Target, antitoxin HicB: MNVRHHTYRIIWSREDGEYVGLCAEFPSLSWLHGNQAKALAGIVRVVGETVSDMEAHGEAPPEPMSAKSYSGKFQVRTPPERHKALAMQATEQGVSINRYVTDKLCA

Starting nanobody binder, numbered sequentially along the chain: QWQLVESGGGLVQAGGSLRLSCTASGFTSPISQMGWYRQTAGNEREWVAFILRSGLPFYADSVKGRFTISRDNAKNTVYLQMNSLKPEDTAVYYCAARELSRVSYSWGQGTPVTVSS

Computed backbone of the complex, before any changes:
């Protein structure tokens, strides 16, 4: 597993007065540093060591999202009354429920 | 209202030991990382050690082999055992905790550690 392929963000934190390195696939991990490049290097290191620890204990680490294929098909569970409302709203607008829902999610 | 309460600081001779502790209370979500930073007057904060909820520890190179961090998840408490202390370890030591729900850290008020020659 190449941890450089995971999804990293570096954010200036006004509260901390430093940069925070984050990884989307490992939301519990972060690294704080006053230097932006070192914040990135630090979070990559922490993720790498965490992946190594998981593998040593027979746990499957999260794959990088960039390496996954997405079909565009997924299931959403909603309360029945919300499902009915979406179906009626899509019908009223003359579009498929797929299109109606996608426009709502991507707006 | 969250709190981080540090204890265990003080004055110690070079080569001696101290044990710091920090107890977290009042947090509304799980604390993913807990650890210690230190700061001397006029300088930036320096990372010392942190520990994940899993118990996996990380150390700054300057303290490896001398300091040990541990964590009691049931008590939301982190400990820093500081052995073979050197004058350059003199600083105010700050407990830091990061909730899973937040980007920023929560910081204690600091506990002074002085290592004399």
């Amino acid at each position: 597993m190449n941890v450089r392929h995971h999804t990293y963000r570096i954010i200036w934190s006004r509260e901390d007065g430093e940069y925070v390195g984050l990884c989307a696939e490992f939301p519990s991990l972060s690294w704080l540093h006053g230097n932006q490049a070192k914040a990135l290097a630090g979070i990559v290191r922490v993720v790498g060591e965490t992946v190594s620890d998981m593998e040593a204990h027979g746990e499957a680490p999260p794959e990088p999202m960039s390496a996954k294929s997405y079909s565009g098909k997924f299931q959403v569970r909603t309360p029945p009354e919300r499902h009915k409302a979406l179906a009626m709203q899509a019908t009223e607008q003359g579009v498929s429920i797929n299109r109606y829902v996608t426009d709502k999610l991507c707006a | 209202q969250w709190q981080l309460v540090e204890s265990g600081g003080g004055l110690v001779q070079a080569g001696g030991s101290l044990r710091l502790s920090c107890t977290a209370s009042g947090f509304t979500s799980p604390i993913s990382q807990m650890g210690w930073y230190r700061q001397t007057a006029g300088n930036e904060r320096e990372w010392v050690a942190f520990i994940l909820r899993s118990g996996l520890p990380f150390y700054a190179d300057s303290v490896k082999g001398r300091f040990t961090i541990s964590r009691d998840n049931a008590k939301n408490t982190v400990y820093l055992q500081m052995n073979s202390l050197k004058p350059e370890d003199t600083a105010v030591y700050y407990c830091a905790a990061r909730e899973l729900s937040r980007v920023s850290y929560s910081w204690g008020q600091g506990t002074p550690v002085t290592v004399s020659s």

All structures and shifts in binding come from a computational model that judges predicted interfaces; none is measured.

Does S104T+Y105G make this a better or a worse binder?

Prediction: A far worse binder. In the parent sequence, binder S104 hydrogen-bonds to target E15, while Y105 lies against target D16 and L32, bonding to D16 through its backbone and also to S30. The mutant cannot be placed reliably on the target. Glycine removes the ring and may loosen the CDR3 loop, though the threonine could share the blame.

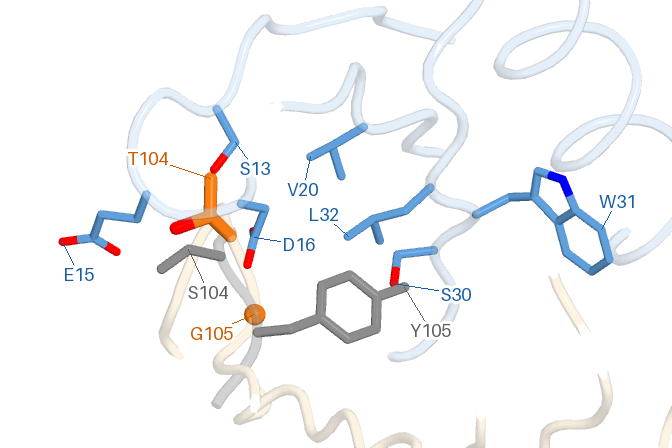
Binder changes Y105G and S104T near target E15, D16, S30 and L32, with old side chains gray, new ones orange and target residues blue. In every panel, a dashed line is a polar contact in that particular model; the text counts only contacts that most of the models share.

How does L100R+Y105Q change affinity for the target?

Prediction: It probably lowers it sharply. Binder L100 rests on target P27 and S28 in the parent sequence, and Y105 spans target D16, S30 and L32. No dependable complex emerges for the mutant. Glutamine can form hydrogen bonds but lacks a flat ring to cover L32; that possible cost cannot be separated from the new positive charge at binder position 100.

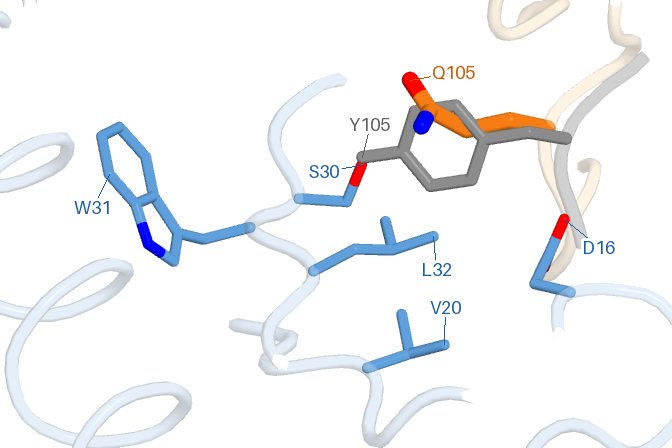
Binder change Y105Q beside target D16, S30 and L32.

Does S32G+S104G leave binding better or worse than in the parent sequence?

Prediction: Worse. Binder S32 hydrogen-bonds to the backbone of target S28, and binder S104 to target E15. As glycines, the first has no steady contact and the second only grazes target S13, E15 and D16. Binder L100 also loses target P27, and V103 loses target I11. The serines may anchor their loops, but their contributions are not tested separately.

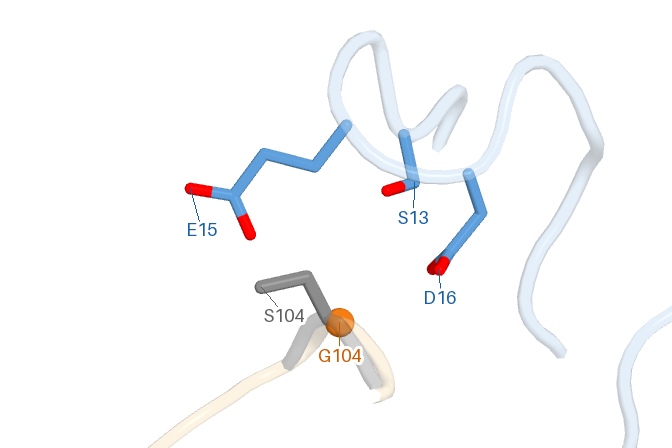
Binder change S104G beside target S13, E15 and D16.

How does Q33I+F50V alter the interaction between binder and target?

Prediction: The interaction is enhanced. Binder I33, in CDR1, gives up glutamine's hydrogen bonds to target S30 but still sits against L29 and S30. In CDR2, V50 keeps phenylalanine's contact with target W31 and loses V46. Binder R98 gains a hydrogen bond to the backbone of target L29. Compact nonpolar side chains may fit this largely hydrophobic patch more easily, though neither change earns the credit alone. This mutant becomes the parent sequence.

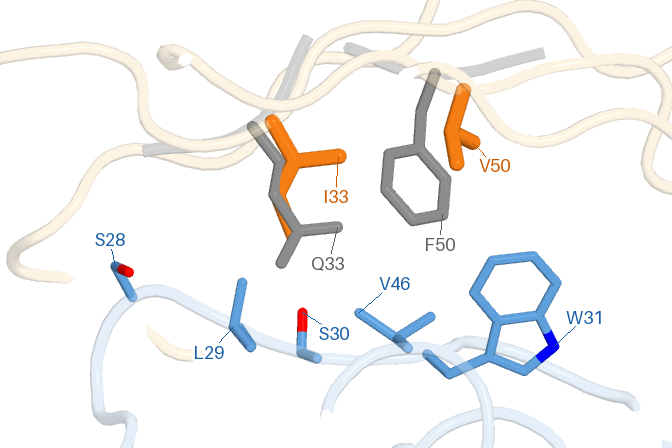
Binder changes Q33I and F50V near target L29, S30, W31 and V46.

Is the binder better or worse with I33L+V103W?

Prediction: Worse. Binder I33 contacts target L29 and S30, whereas leucine only brushes S30. In CDR3, V103 nestles against target V20 and L22; tryptophan keeps L22 but trades V20 for I11. Both positions remain hydrophobic, so shape or size is the likely problem.

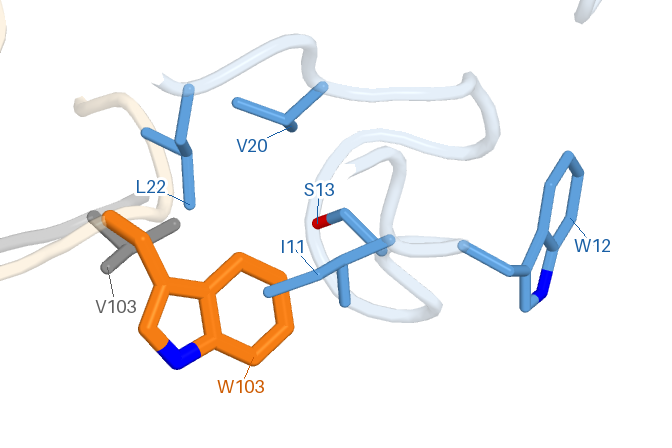
Binder change V103W beside target I11, V20 and L22.

What does L56Q+V103W do to affinity?

Prediction: It probably lowers it greatly. In the parent sequence, binder L56 lies along target E49 and D53, and V103 meets target V20 and L22. The mutant has no trustworthy binding position. Both mutants carrying W103 lose ground, which suggests that bulk is unwelcome there, but the more polar Q56 may also contribute.

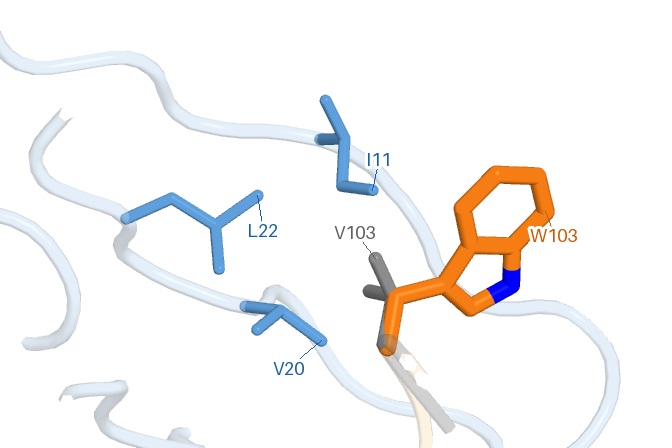
Binder change V103W, laid onto the parent sequence's pose, near target I11, V20 and L22.

With L52Y+R98P, is binding better or worse than in the parent sequence?

Prediction: Far worse. Binder L52 contacts target L29 in the parent sequence, while R98 hydrogen-bonds to the backbones of target P27, S28 and L29 and leans on S30. The model cannot settle on a complex for the mutant. Proline cannot donate those bonds and constrains the loop, a plausible cause, although tyrosine might also crowd target L29.

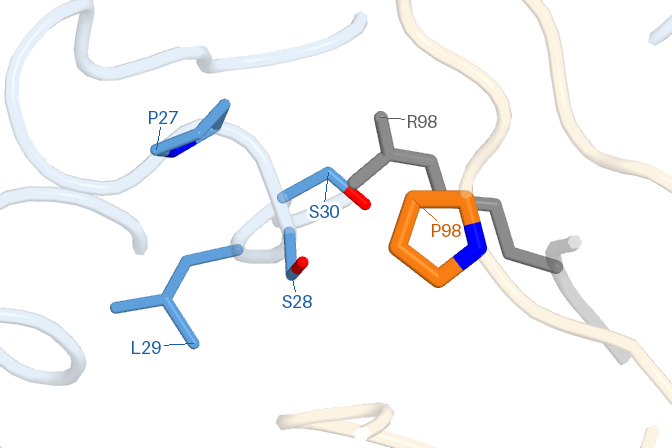
Binder change R98P beside target P27, S28, L29 and S30.

What happens to the interaction with L52Q+S54T?

Prediction: It is greatly diminished. Binder Q52 still touches target L29, as leucine does, and binder position 54 has no steady contact either way. Binder S32 and R98 lose hydrogen bonds to the backbones of target S28 and L29, respectively, while binder Y105 gains packing against target S30. A polar amide may be a poor partner for L29, but these modest shifts do not fully explain so large a drop.

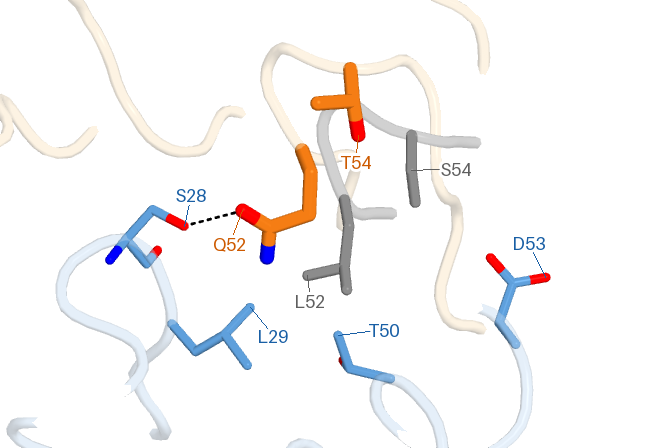
Binder changes L52Q and S54T with target S28, L29, T50 and D53.

Does S104T+Y105G make a better or a worse binder now that the parent sequence carries Q33I+F50V?

Prediction: A far worse binder again. Binder S104 still bonds to target E15 in the parent sequence, and Y105 still engages target D16, S30 and L32. Replacing both leaves no credible docked arrangement. The gains in the other loops apparently cannot make up for this part of CDR3.

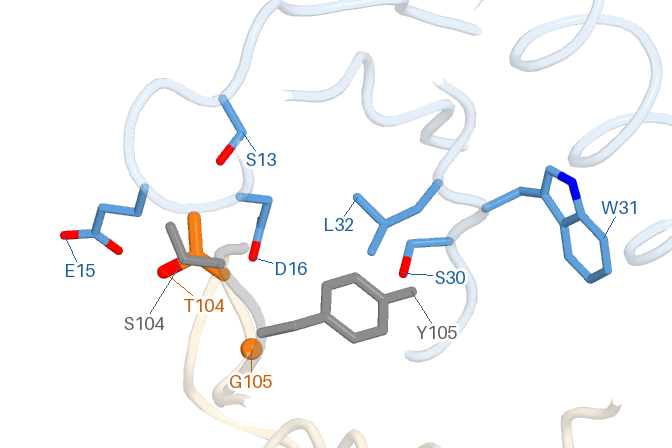
Binder changes Y105G and S104T, laid onto the parent sequence's pose, near target E15, D16, S30 and L32.

How does L100E+Y105H change affinity for the target?

Prediction: It probably raises it. Binder H105 keeps tyrosine's backbone bond to target D16 and its packing against D16 and L32, and exchanges the hydrogen bond to S30 for one to D16. Binder E100 gives up leucine's contact with target S28. Elsewhere, binder L52 reaches target V46, I33 draws away from target L29 and S30, and R98 loses its bond to L29. Histidine's ring can donate a hydrogen bond to aspartate, a plausible source of the gain, though E100 may matter too. This mutant becomes the parent sequence.

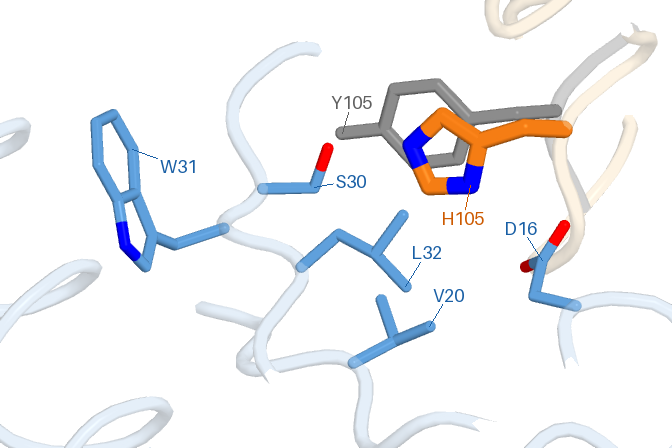
Binder change Y105H beside target D16, S30 and L32.

Does S32H+H105Y leave binding better or worse than in the parent sequence?

Prediction: Worse. Binder H32 still touches target S28 but lacks serine's bond to its backbone. Binder Y105 recovers the bond to target S30 and forfeits the side-chain bond to D16. Binder I33 regains target L29 and S30, and R98 its bond to L29, while V103 loses target V20. The result fits a preference for histidine at 105, but the change at 32 could also explain it.

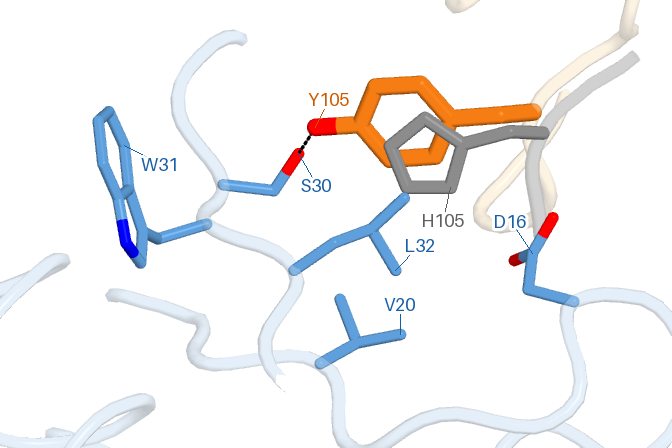
Binder change H105Y beside target D16, S30 and L32.

How does I33Y+Y59D alter the interaction?

Prediction: It is strongly diminished. Binder Y33 presses on target S30, which isoleucine only skims in the parent sequence. Binder position 59 has just a glancing contact with target R45 before and after, and binder L52 loses target V46. The contacts explain little of this large loss; a bulky ring at 33 or an aspartate at 59 might disturb the binder's own packing.

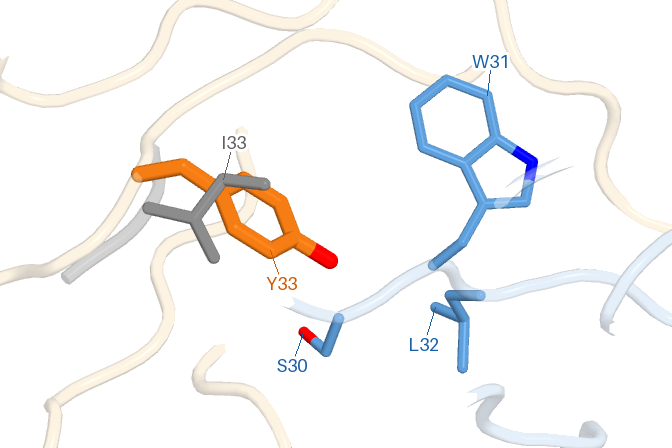
Binder change I33Y beside target S30, W31 and L32.

Does I33T+R98I yield a better or a worse binder?

Prediction: A far worse binder. In the parent sequence, binder I33 lightly touches target S30, while R98 lies against S30 and bonds to the backbone of target P27. The mutant's placement is too uncertain to read contacts from. An isoleucine side chain cannot supply arginine's hydrogen bond, a likely cost, although T33 is not tested alone.

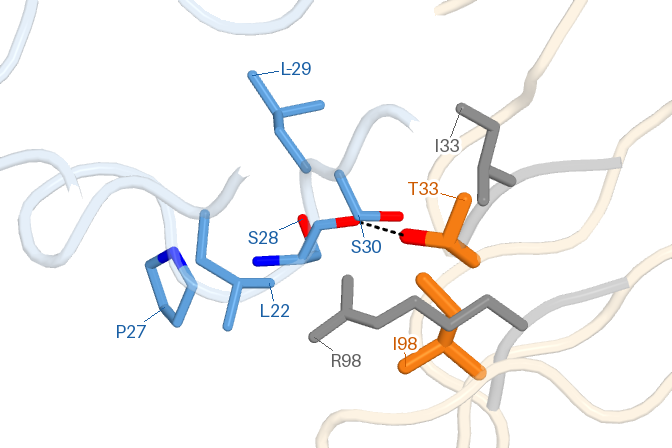
Binder changes R98I and I33T near target P27, S28, L29 and S30.

How does affinity respond to F58R+V103Y?

Prediction: It probably falls steeply. Binder F58, in CDR2, covers target W31, V46 and E49 in the parent sequence, and V103 meets target V20. No reliable complex is found for the mutant. Arginine could in principle pair with E49 but may suit W31 and V46 poorly, while tyrosine again puts bulk at binder position 103.

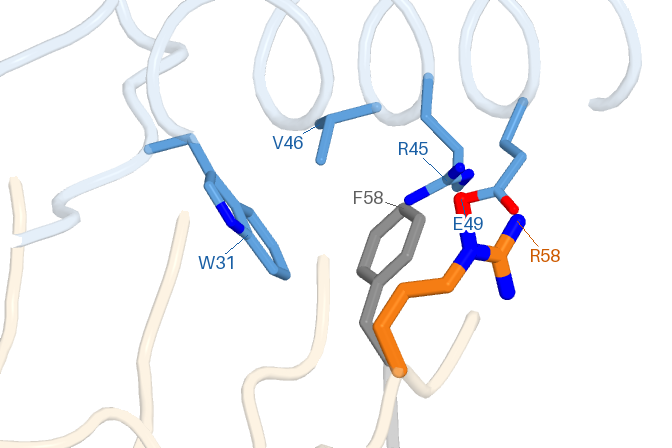
Binder change F58R beside target W31, R45, V46 and E49.

Is binding better or worse than in the parent sequence after F58Q+R98W?

Prediction: Far worse. The mutant replaces both the binder ring that rests on target W31, V46 and E49 and the arginine that engages target P27 and S30, and it finds no convincing position. Glutamine offers less nonpolar surface, and rigid tryptophan probably cannot copy arginine's reach to the backbone. Either could be responsible.

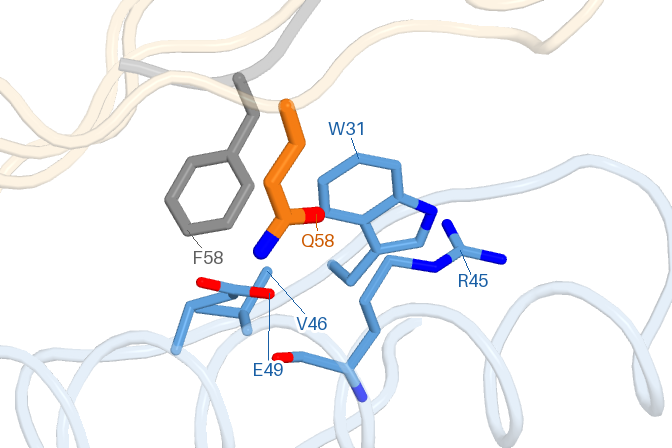
Binder change F58Q beside target W31, V46 and E49.

What effect does R53E+P57T have on the interaction?

Prediction: The interaction is enhanced. Neither of these CDR2 positions has a steady target contact before or after. Binder I33 settles back against target L29 and S30, R98 regains its bond to the backbone of target L29, and L52 loses target V46. Those shifts also occur in less successful designs, so the contacts do not explain the gain; altered charge or loop flexibility may act indirectly. This mutant becomes the parent sequence.

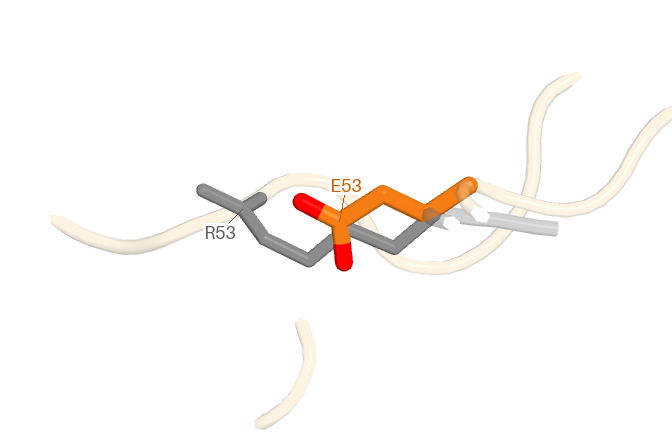
Binder change R53E, with no target residue close enough to be drawn.

Does F58Y+H105M make this a better or a worse binder?

Prediction: A far worse binder. In the parent sequence, binder F58 sits on target W31, V46 and E49, and H105 bonds to target D16 while touching L32. The mutant cannot be docked with confidence. Methionine lacks both the ring and the side-chain donor of histidine, and tyrosine's added hydroxyl may fit poorly at 58, but the two effects cannot be separated.

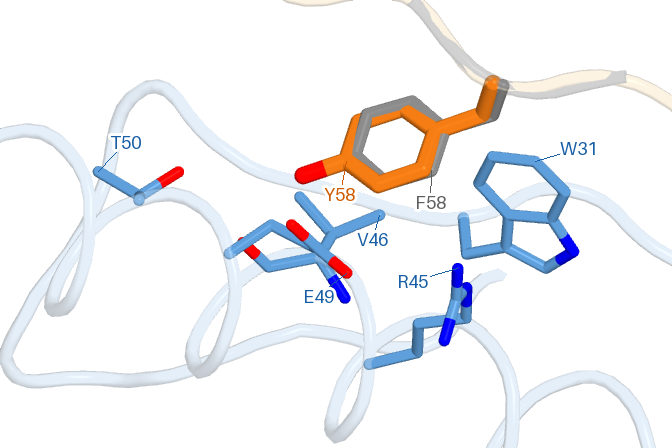
Binder change F58Y, laid onto the parent sequence's pose, near target W31, V46 and E49.

The best design overall carries Q33I+F50V+R53E+P57T+L100E+Y105H and is predicted to bind far better than the starting nanobody, with a confidently modelled interface.

Its sequence: QWQLVESGGGLVQAGGSLRLSCTASGFTSPISIMGWYRQTAGNEREWVAVILESGLTFYADSVKGRFTISRDNAKNTVYLQMNSLKPEDTAVYYCAAREESRVSHSWGQGTPVTVSS

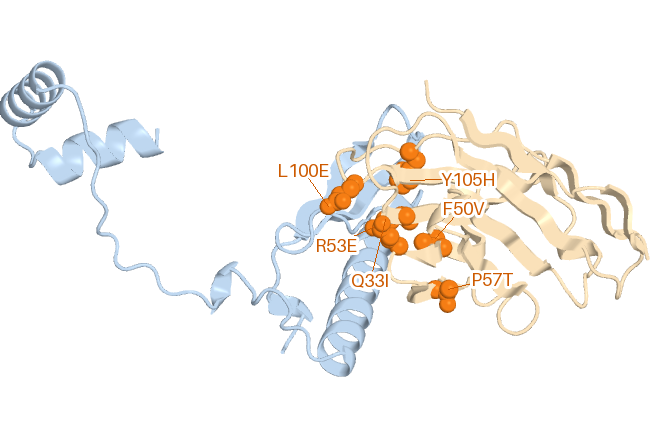
The whole final complex, with the target pale blue, the binder pale orange and the side chains that differ from the start as orange spheres.

The predictions favor a binder that offers hydrogen bonds to two target loops and fits closely over the nonpolar residues nearby. At the acidic loop, binder R102 forms a salt bridge and S104 a hydrogen bond with target E15, while binder H105 and W107 bond to target D16 and cover L32. Binder R45 adds a salt bridge to target E18. Position 105 appears to need a ring, with histidine present in the best designs. Along target P27 to S30, the favored partners are a small hydroxyl at binder position 32 and arginine at 98, both able to bond to the backbone.

For packing, the predictions favor compact hydrophobic side chains: binder I33 and L52 on target L29, V50 on target W31, and V103 on target I11, V20 and L22. Binder F58 supplies a plain aromatic face for target W31 and V46. Binder E53, T57 and E100 accompany gains without steady target contacts.

The changes to avoid are glycine at binder positions 32, 104 or 105, large aromatics at 33 or 103, glutamine at 52 or 56, loss of the ring at 105, and replacement of F58 or R98. Because every mutant carries two changes, each of these single-position preferences remains an inference.